Researcher: The surface this minibinder covers is a stretch of strands with a helix and several loops around it, on a GNAT family N-acetyltransferase from Pseudomonas.

Target: MDTLRPYTLADRDLCLAIFDSNVPHYFDPIERERFSSFLMAPLGHYFVVERDGEVVACGGYLVLSDPSVAELTWGMVKNDRHGGGLGRFLTQARLDVMKSLPGVTRAYINTSQRVQGFYSTIGFAVTSVEVDGHGRGIDSVKMELTIS

Starting binder, 81 residues: MFRLGIEEIEVVVKTIRELIEKYRASTDPAEKKDARLKTKFLYEMLKEAVKEDKGLGDKLPEFLKAIEEFKKAIEEMEAEQ

Folding the sequences together gives this model.
Amino acid sequence: MDTLRPYTLADRDLCLAIFDSNVPHYFDPIERERFSSFLMAPLGHYFVVERDGEVVACGGYLVLSDPSVAELTWGMVKNDRHGGGLGRFLTQARLDVMKSLPGVTRAYINTSQRVQGFYSTIGFAVTSVEVDGHGRGIDSVKMELTIS
Amino acid sequence: MFRLGIEEIEVVVKTIRELIEKYRASTDPAEKKDARLKTKFLYEMLKEAVKEDKGLGDKLPEFLKAIEEFKKAIEEMEAEQ
């Protein structure tokens, strides 16, 4: 059984391990410091996913300065657990929270070409691409989904 | 993955201001410590985001001004330790 719960500082090293398990294919190592700093003072709301008492995924959301838009932030699944539905669970759980927020009508993500196909299966559509936008070999792929 | 553009940086600036206000208004040492530490981490995030993003356009002067404001606030917080 998979459950979403709020992130706390006690989860920080586990979340960094999840990040590290996804390097270099899904994240450029240069982003580790950004994620590590984010985890010390998360912007918006951050969560972990537990499966059988183990933290196996993490991700959050942030309502932007345009309050009708919420961004999915730092979503990741422990690498050896890919393909088991955790990514879909994490994403849908965050979208369900966003749907409950008054005034939020769009979900936004800045992801990569390595992950955009997954978000397309959920219904996100690409709005722009920047080659190497997340470091060498990892493009910045911006995507949006209408929610309401 | 999470990269800060204009909209995200605006949220960072607002959040830091709220944390500085919380620090200044609070009489609880644990609450003050939490606000001070979060301010410092978000300040570093803000500086890095502004340094790296070439697309800030007309917003850049506003963000640089906020960075200077927060630098002074952090120096005051550290001096109180």

How do they fit together?

Modeller: The binder's N-terminal loop reaches target Trp74 and His134. Its first helix lies along target Leu43, Leu62, Leu64 and Ser65, and its second meets the region from Arg34 to Ala41. All structures and outcomes here are computational predictions, not experimental measurements. Each variant is compared with the baseline, the best design up to that point.

Researcher: What happens with Phe2Asp + Glu52Lys in the binder?

Modeller: The calculation strongly disfavors it. Phe2, in the N-terminal loop, nestles among target Phe38, Leu43, Leu62, Glu71, Thr73 and Trp74. With Asp2 the binder shifts, forming hydrogen bonds to the target backbone around Trp74 and a salt bridge with Arg94. In the second helix, Lys52 loses the salt bridge Glu52 makes with target Arg34. The new polar contacts apparently cannot repay these losses.

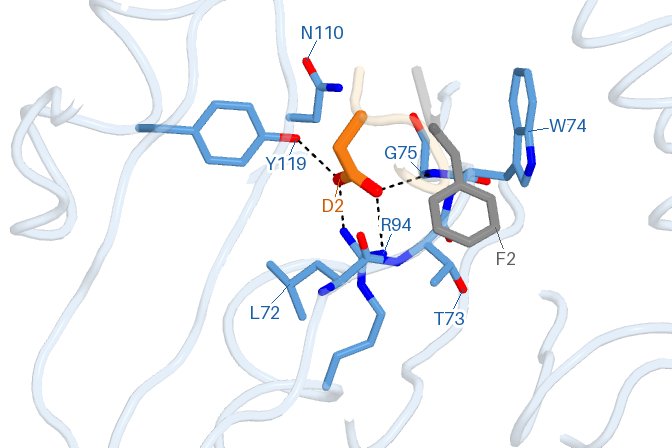
Phe2Asp near target Trp74, Gly75 and Arg94, with the old binder laid onto the new pose, the old side chain gray, the new one orange and target residues blue. Dashes in these pictures mark polar contacts in a single prediction; a bond that most other predictions lack is treated as absent in the text.

Researcher: And Phe2Ile + Glu7Asp?

Modeller: This pair is heavily disfavored. Ile2 is hydrophobic, but it leaves the Phe2 pocket and rests against target His134. In the first helix, the shorter Asp7 keeps target Leu64 and Ser65 but loses the hydrogen bond to the Asp66 backbone. Either change could be responsible.

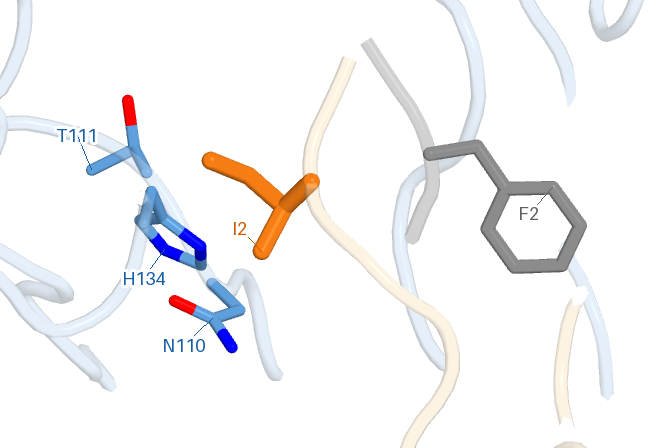
Phe2Ile with target Asn110, Thr111 and His134, the old binder laid onto the new pose.

Researcher: What about Phe41Tyr, in the second helix?

Modeller: That is favored, and it becomes the baseline. Both rings lie against target Met40. The added hydroxyl may suit a partly exposed position, but it has no evident new partner, so the contacts do not really explain the gain.

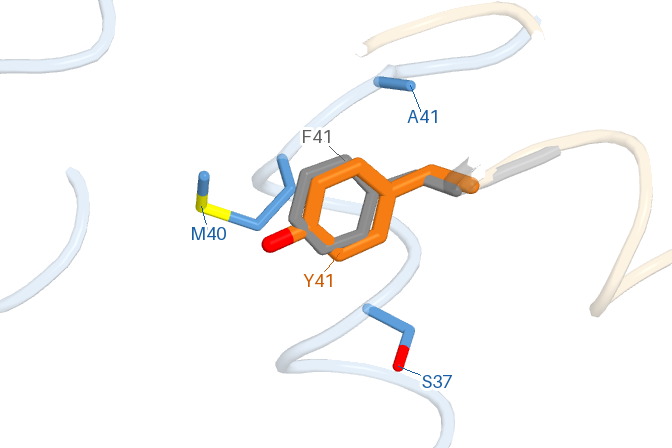
Phe41Tyr beside target Ser37, Met40 and Ala41.

Researcher: How does Glu8Trp fare?

Modeller: It is strongly disfavored. Glu8, in the first helix, touches target Leu64 and Glu71, despite sharing the latter's negative charge. Tryptophan removes that charge, yet the binder can no longer be placed reliably. The large ring may not fit, though an uncertain structure cannot establish that.

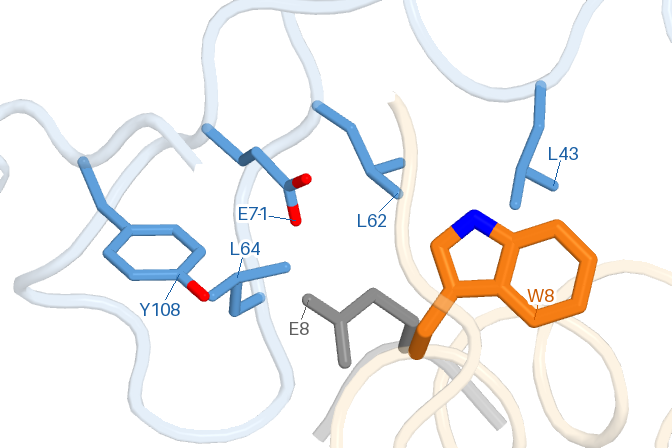
Glu8Trp with target Leu62, Leu64, Glu71 and Tyr108.

Researcher: And Glu8Asn + Lys38Val?

Modeller: The calculation disfavors this by a wide margin. It shortens both the side chain facing target Leu64 and Glu71 and the one in the second helix touching target Ala41. No dependable binding arrangement emerges. Bulk cannot be the trouble with Asn8, but Val38 may share the blame.

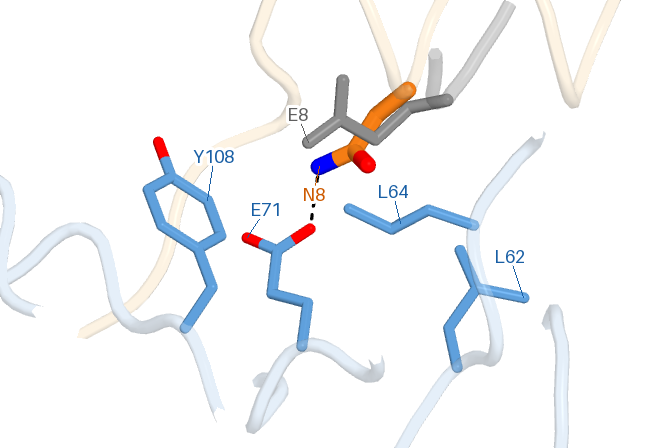
Glu8Asn with target Leu62, Leu64, Glu71 and Tyr108.

Researcher: What does Met1Glu + Glu8Leu do?

Modeller: It is sharply disfavored. Met1 normally touches target Phe27 and His134 and makes a backbone hydrogen bond with Trp74. This variant puts a charge beside those rings and removes one at position 8, and its placement is uncertain. Glu8 may matter more than its like-charged neighbor suggests, although Glu1 confounds that reading.

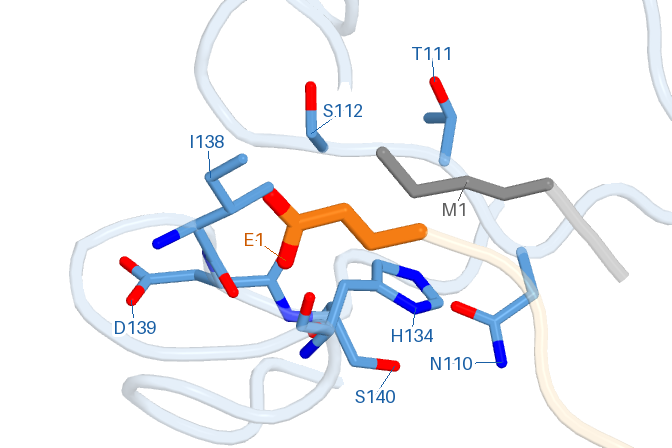
Met1Glu near target Asn110, Ser112 and His134, with the variant laid onto the earlier design's pose.

Researcher: What about Glu7Gln?

Modeller: The calculation is indifferent, so the baseline keeps Glu7. Glutamine has the same reach and preserves the contact with target Leu64 and the hydrogen bonds to Ser65 and the Asp66 backbone. The negative charge seems dispensable here.

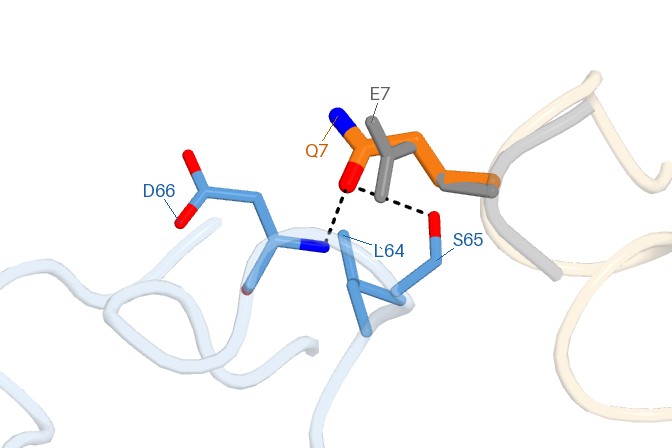
Glu7Gln against target Leu64, Ser65 and Asp66.

Researcher: And Glu7Ser + Val12Ile?

Modeller: Together they are strongly disfavored. Ser7 still touches target Leu64 but loses the hydrogen bonds to Ser65 and Asp66. Ile12, also in the first helix, meets target Leu43 as valine does, while binder Phe2 loses Phe38, Leu43 and Leu62. Shorter reach at one position or extra bulk at the other could be unsettling the fit.

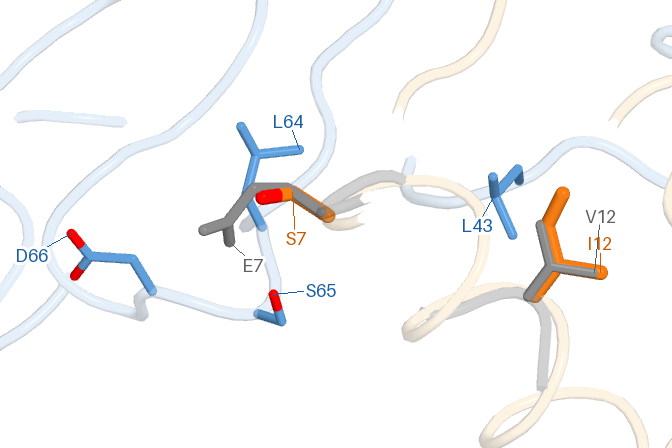
Glu7Ser + Val12Ile with target Leu43, Leu64, Ser65 and Asp66.

Researcher: How about Glu10Ser + Thr15Ala?

Modeller: That variant is heavily disfavored. Along the first helix, Glu10 hydrogen-bonds to target Ser65 and Thr15 rests against Leu43. Their smaller replacements only graze those partners, and binder Phe2 loses Phe38 and Leu43. These peripheral contacts may help keep the loop seated.

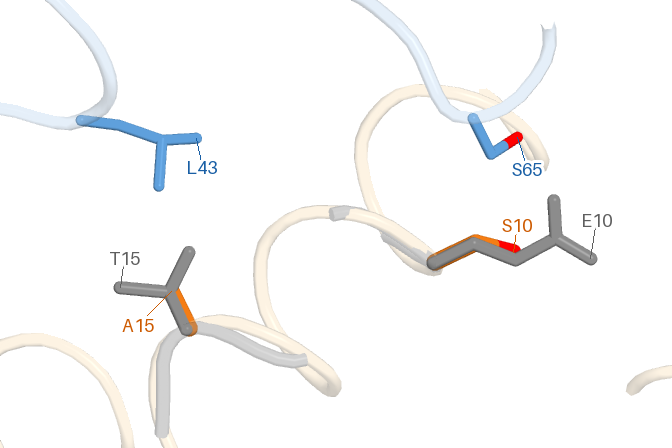
Glu10Ser + Thr15Ala with target Leu43 and Ser65.

Researcher: What happens with Phe2Met?

Modeller: It is neither favored nor disfavored, and Phe2 stays. Met2 retains target Thr73 and Trp74 while giving up the rest of the pocket. An aromatic ring is therefore not essential in the prediction, and a flexible hydrophobic chain reaching those residues may suffice.

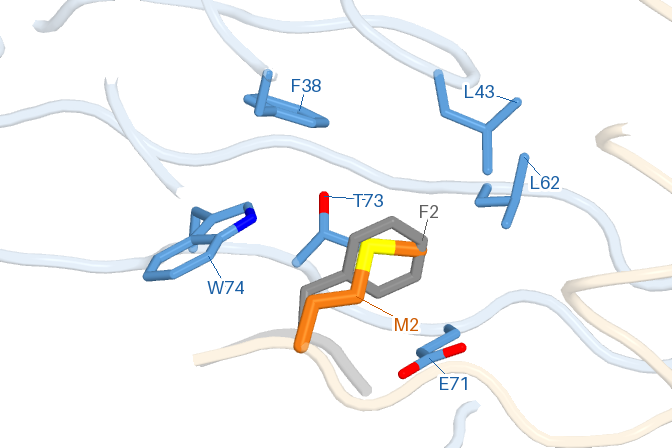
Phe2Met among target Phe38, Leu43, Leu62, Thr73 and Trp74.

Researcher: And Glu7Asp + Val11Leu?

Modeller: The calculation strongly disfavors them. Val11 sits in the first helix amid target Leu43, Leu62, Leu64 and Ser65. Leucine may crowd that space, while Asp7 shortens a hydrogen-bonding side chain. The variant has no trustworthy placement, so both explanations remain tentative.

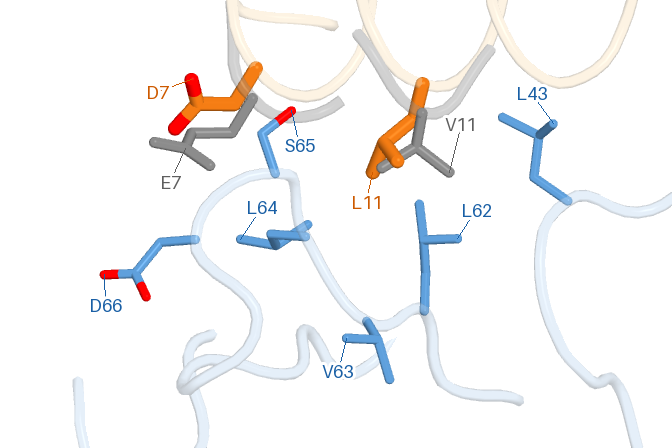
Glu7Asp + Val11Leu with target Leu43, Leu62, Leu64, Ser65 and Asp66.

Researcher: What about Glu7Gln + Asp53Asn?

Modeller: This combination is favored, and both substitutions join Tyr41 in the baseline. Gln7 keeps target Leu64 and the hydrogen bonds to Ser65 and the Asp66 backbone. Position 53, in a binder loop, has no lasting target contact before or after. Since Glu7Gln alone is neutral, Asn53 or the pairing seems to matter, for reasons the contacts do not reveal.

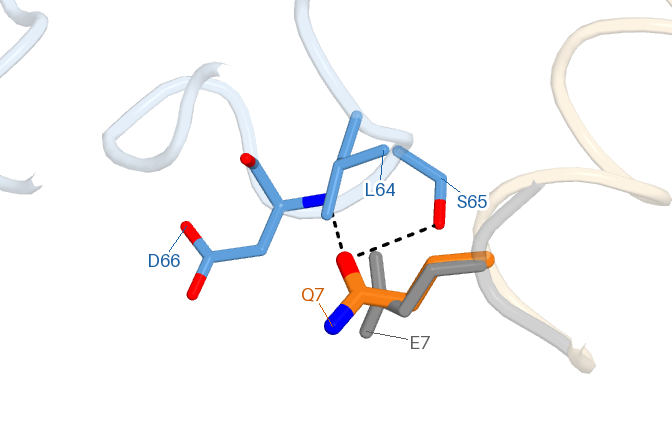
Glu7Gln beside target Leu64, Ser65 and Asp66.

Researcher: How does Tyr41Gln compare?

Modeller: It is disfavored. Gln41 keeps target Met40, adds Ala41 and hydrogen-bonds to the Ser37 backbone, but a salt bridge between binder Glu48 and target Arg34 disappears. A broad ring against methionine may be worth more than the extra hydrogen bond.

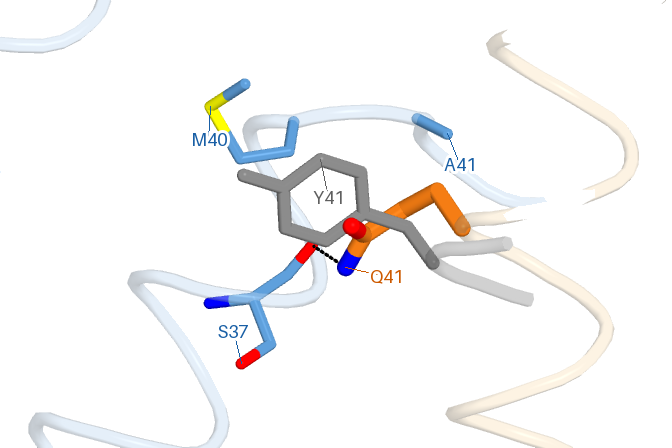
Tyr41Gln with target Ser37, Met40 and Ala41.

Researcher: And Gln7Glu + Val12Ile?

Modeller: The calculation disfavors the pair. Glu7 holds target Leu64, Ser65 and Asp66 much as glutamine does, and Ile12 still meets Leu43, but binder Arg3 loses a hydrogen bond to target His134. Ile12 is a suspect, given the earlier neutral exchange at position 7, though it is not isolated.

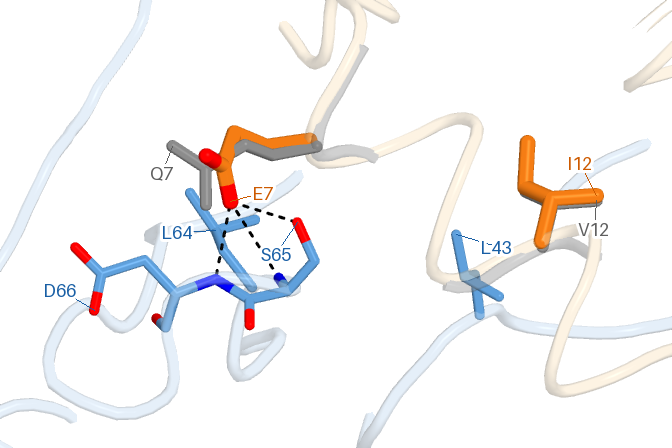
Gln7Glu + Val12Ile with target Leu43, Leu64, Ser65 and Asp66.

Researcher: What does Met1Gly + Phe2Met give?

Modeller: No appreciable change, so the baseline stands. Gly1 only brushes target Phe27, Trp74, His134 and their neighbors, while Met2 again keeps Thr73 and Trp74. The first side chain appears expendable, at least alongside Met2.

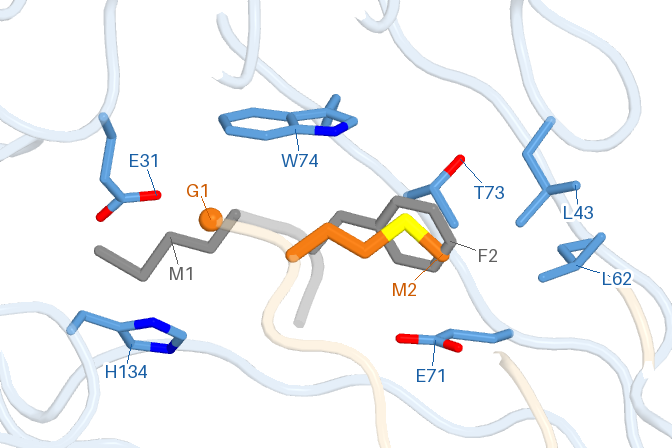
Met1Gly + Phe2Met with target Glu31, Thr73, Trp74 and His134.

Researcher: And Met1Leu + Leu42Lys?

Modeller: These are disfavored. Leu1 keeps target His134 but loses Phe27 and the backbone bond to Trp74. In the second helix, Leu42 touches target Ala41, whereas Lys42 hydrogen-bonds to the backbone of Ala41 and Pro42 and touches Leu43. Binder Phe2 loses Phe38, Leu43 and Leu62, so the new bonds may come at the expense of hydrophobic fit.

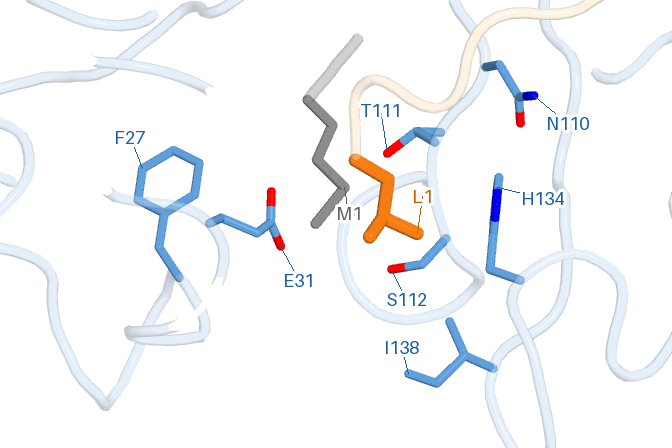
Met1Leu near target Phe27, Glu31, Asn110 and His134.

Researcher: What about Phe2Asp by itself?

Modeller: It is strongly disfavored. The binder shifts, and Asp2 leaves the pocket to touch target His134 and make a backbone hydrogen bond with Arg34. This substitution is thus costly without Glu52Lys, probably because a short, charged side chain suits the largely hydrophobic pocket poorly.

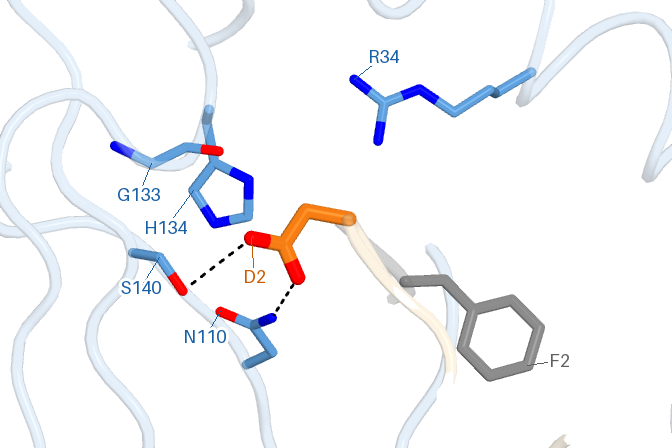
Phe2Asp with target Arg34, Gly133 and His134, the old binder laid onto the new pose.

Researcher: And Arg3Tyr?

Modeller: The calculation rates it about level, and Arg3 stays. In the N-terminal loop, arginine forms a salt bridge with target Glu31 and a hydrogen bond with His134, but lies near the positive Arg34. Tyr3 hydrogen-bonds to Glu31 and rests against His134. Losing the salt bridge and relieving the repulsion may roughly cancel.

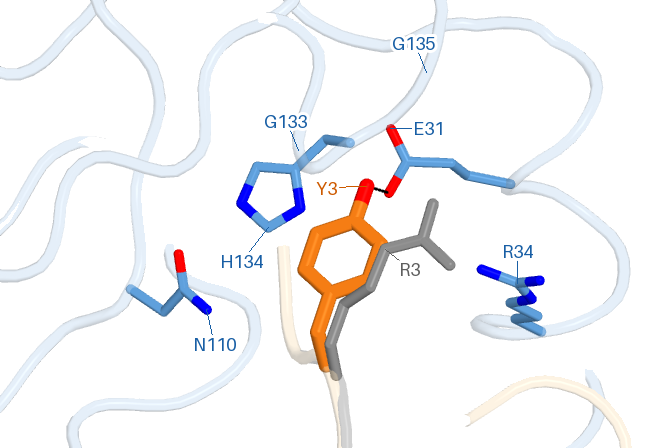
Arg3Tyr among target Glu31, Arg34 and His134.

Researcher: Which design comes out best overall?

Modeller: The one carrying Glu7Gln + Phe41Tyr + Asp53Asn. It is favored over the start and its interface is predicted with confidence, though real binding remains unknown.

Its sequence is: MFRLGIQEIEVVVKTIRELIEKYRASTDPAEKKDARLKTKYLYEMLKEAVKENKGLGDKLPEFLKAIEEFKKAIEEMEAEQ

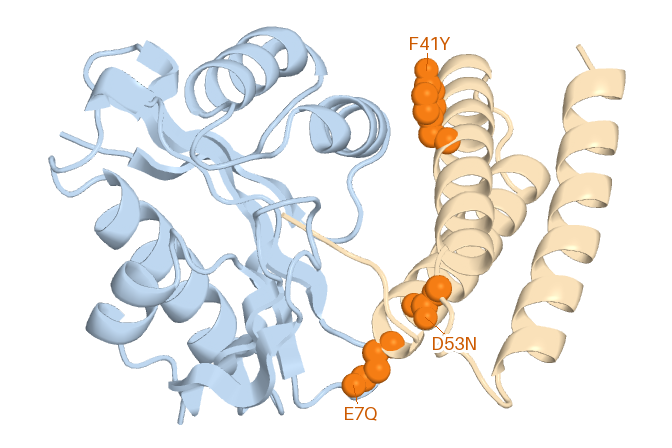
The final complex, with the target pale blue, the binder pale orange and the side chains that differ from the start as orange spheres.

Researcher: What does this target want from a binder?

Modeller: The predictions favor phenylalanine or methionine at binder position 2, reaching target Thr73 and Trp74, and an aromatic ring at 41, preferably tyrosine, against Met40. At 7 they favor a long polar side chain that hydrogen-bonds to target Ser65 and Asp66, with glutamine and Asn53 the preferred pairing. Positions 1 and 3 allow some latitude.

They also favor keeping Glu8 by target Leu64, Glu10 by Ser65, and Val11, Val12 and Thr15 along Leu43, while Glu48 and Glu52 pair with target Arg34 in the final model. Evidence for these individual positions is thinner, as most change only in pairs and Glu48 is never varied. The calculation argues against aspartate at 2, tryptophan at 8 and glutamine at 41, and more tentatively against shortening 7 or enlarging the valines. New hydrogen bonds are not favored here when they come with the loss of a well-fitted hydrophobic side chain.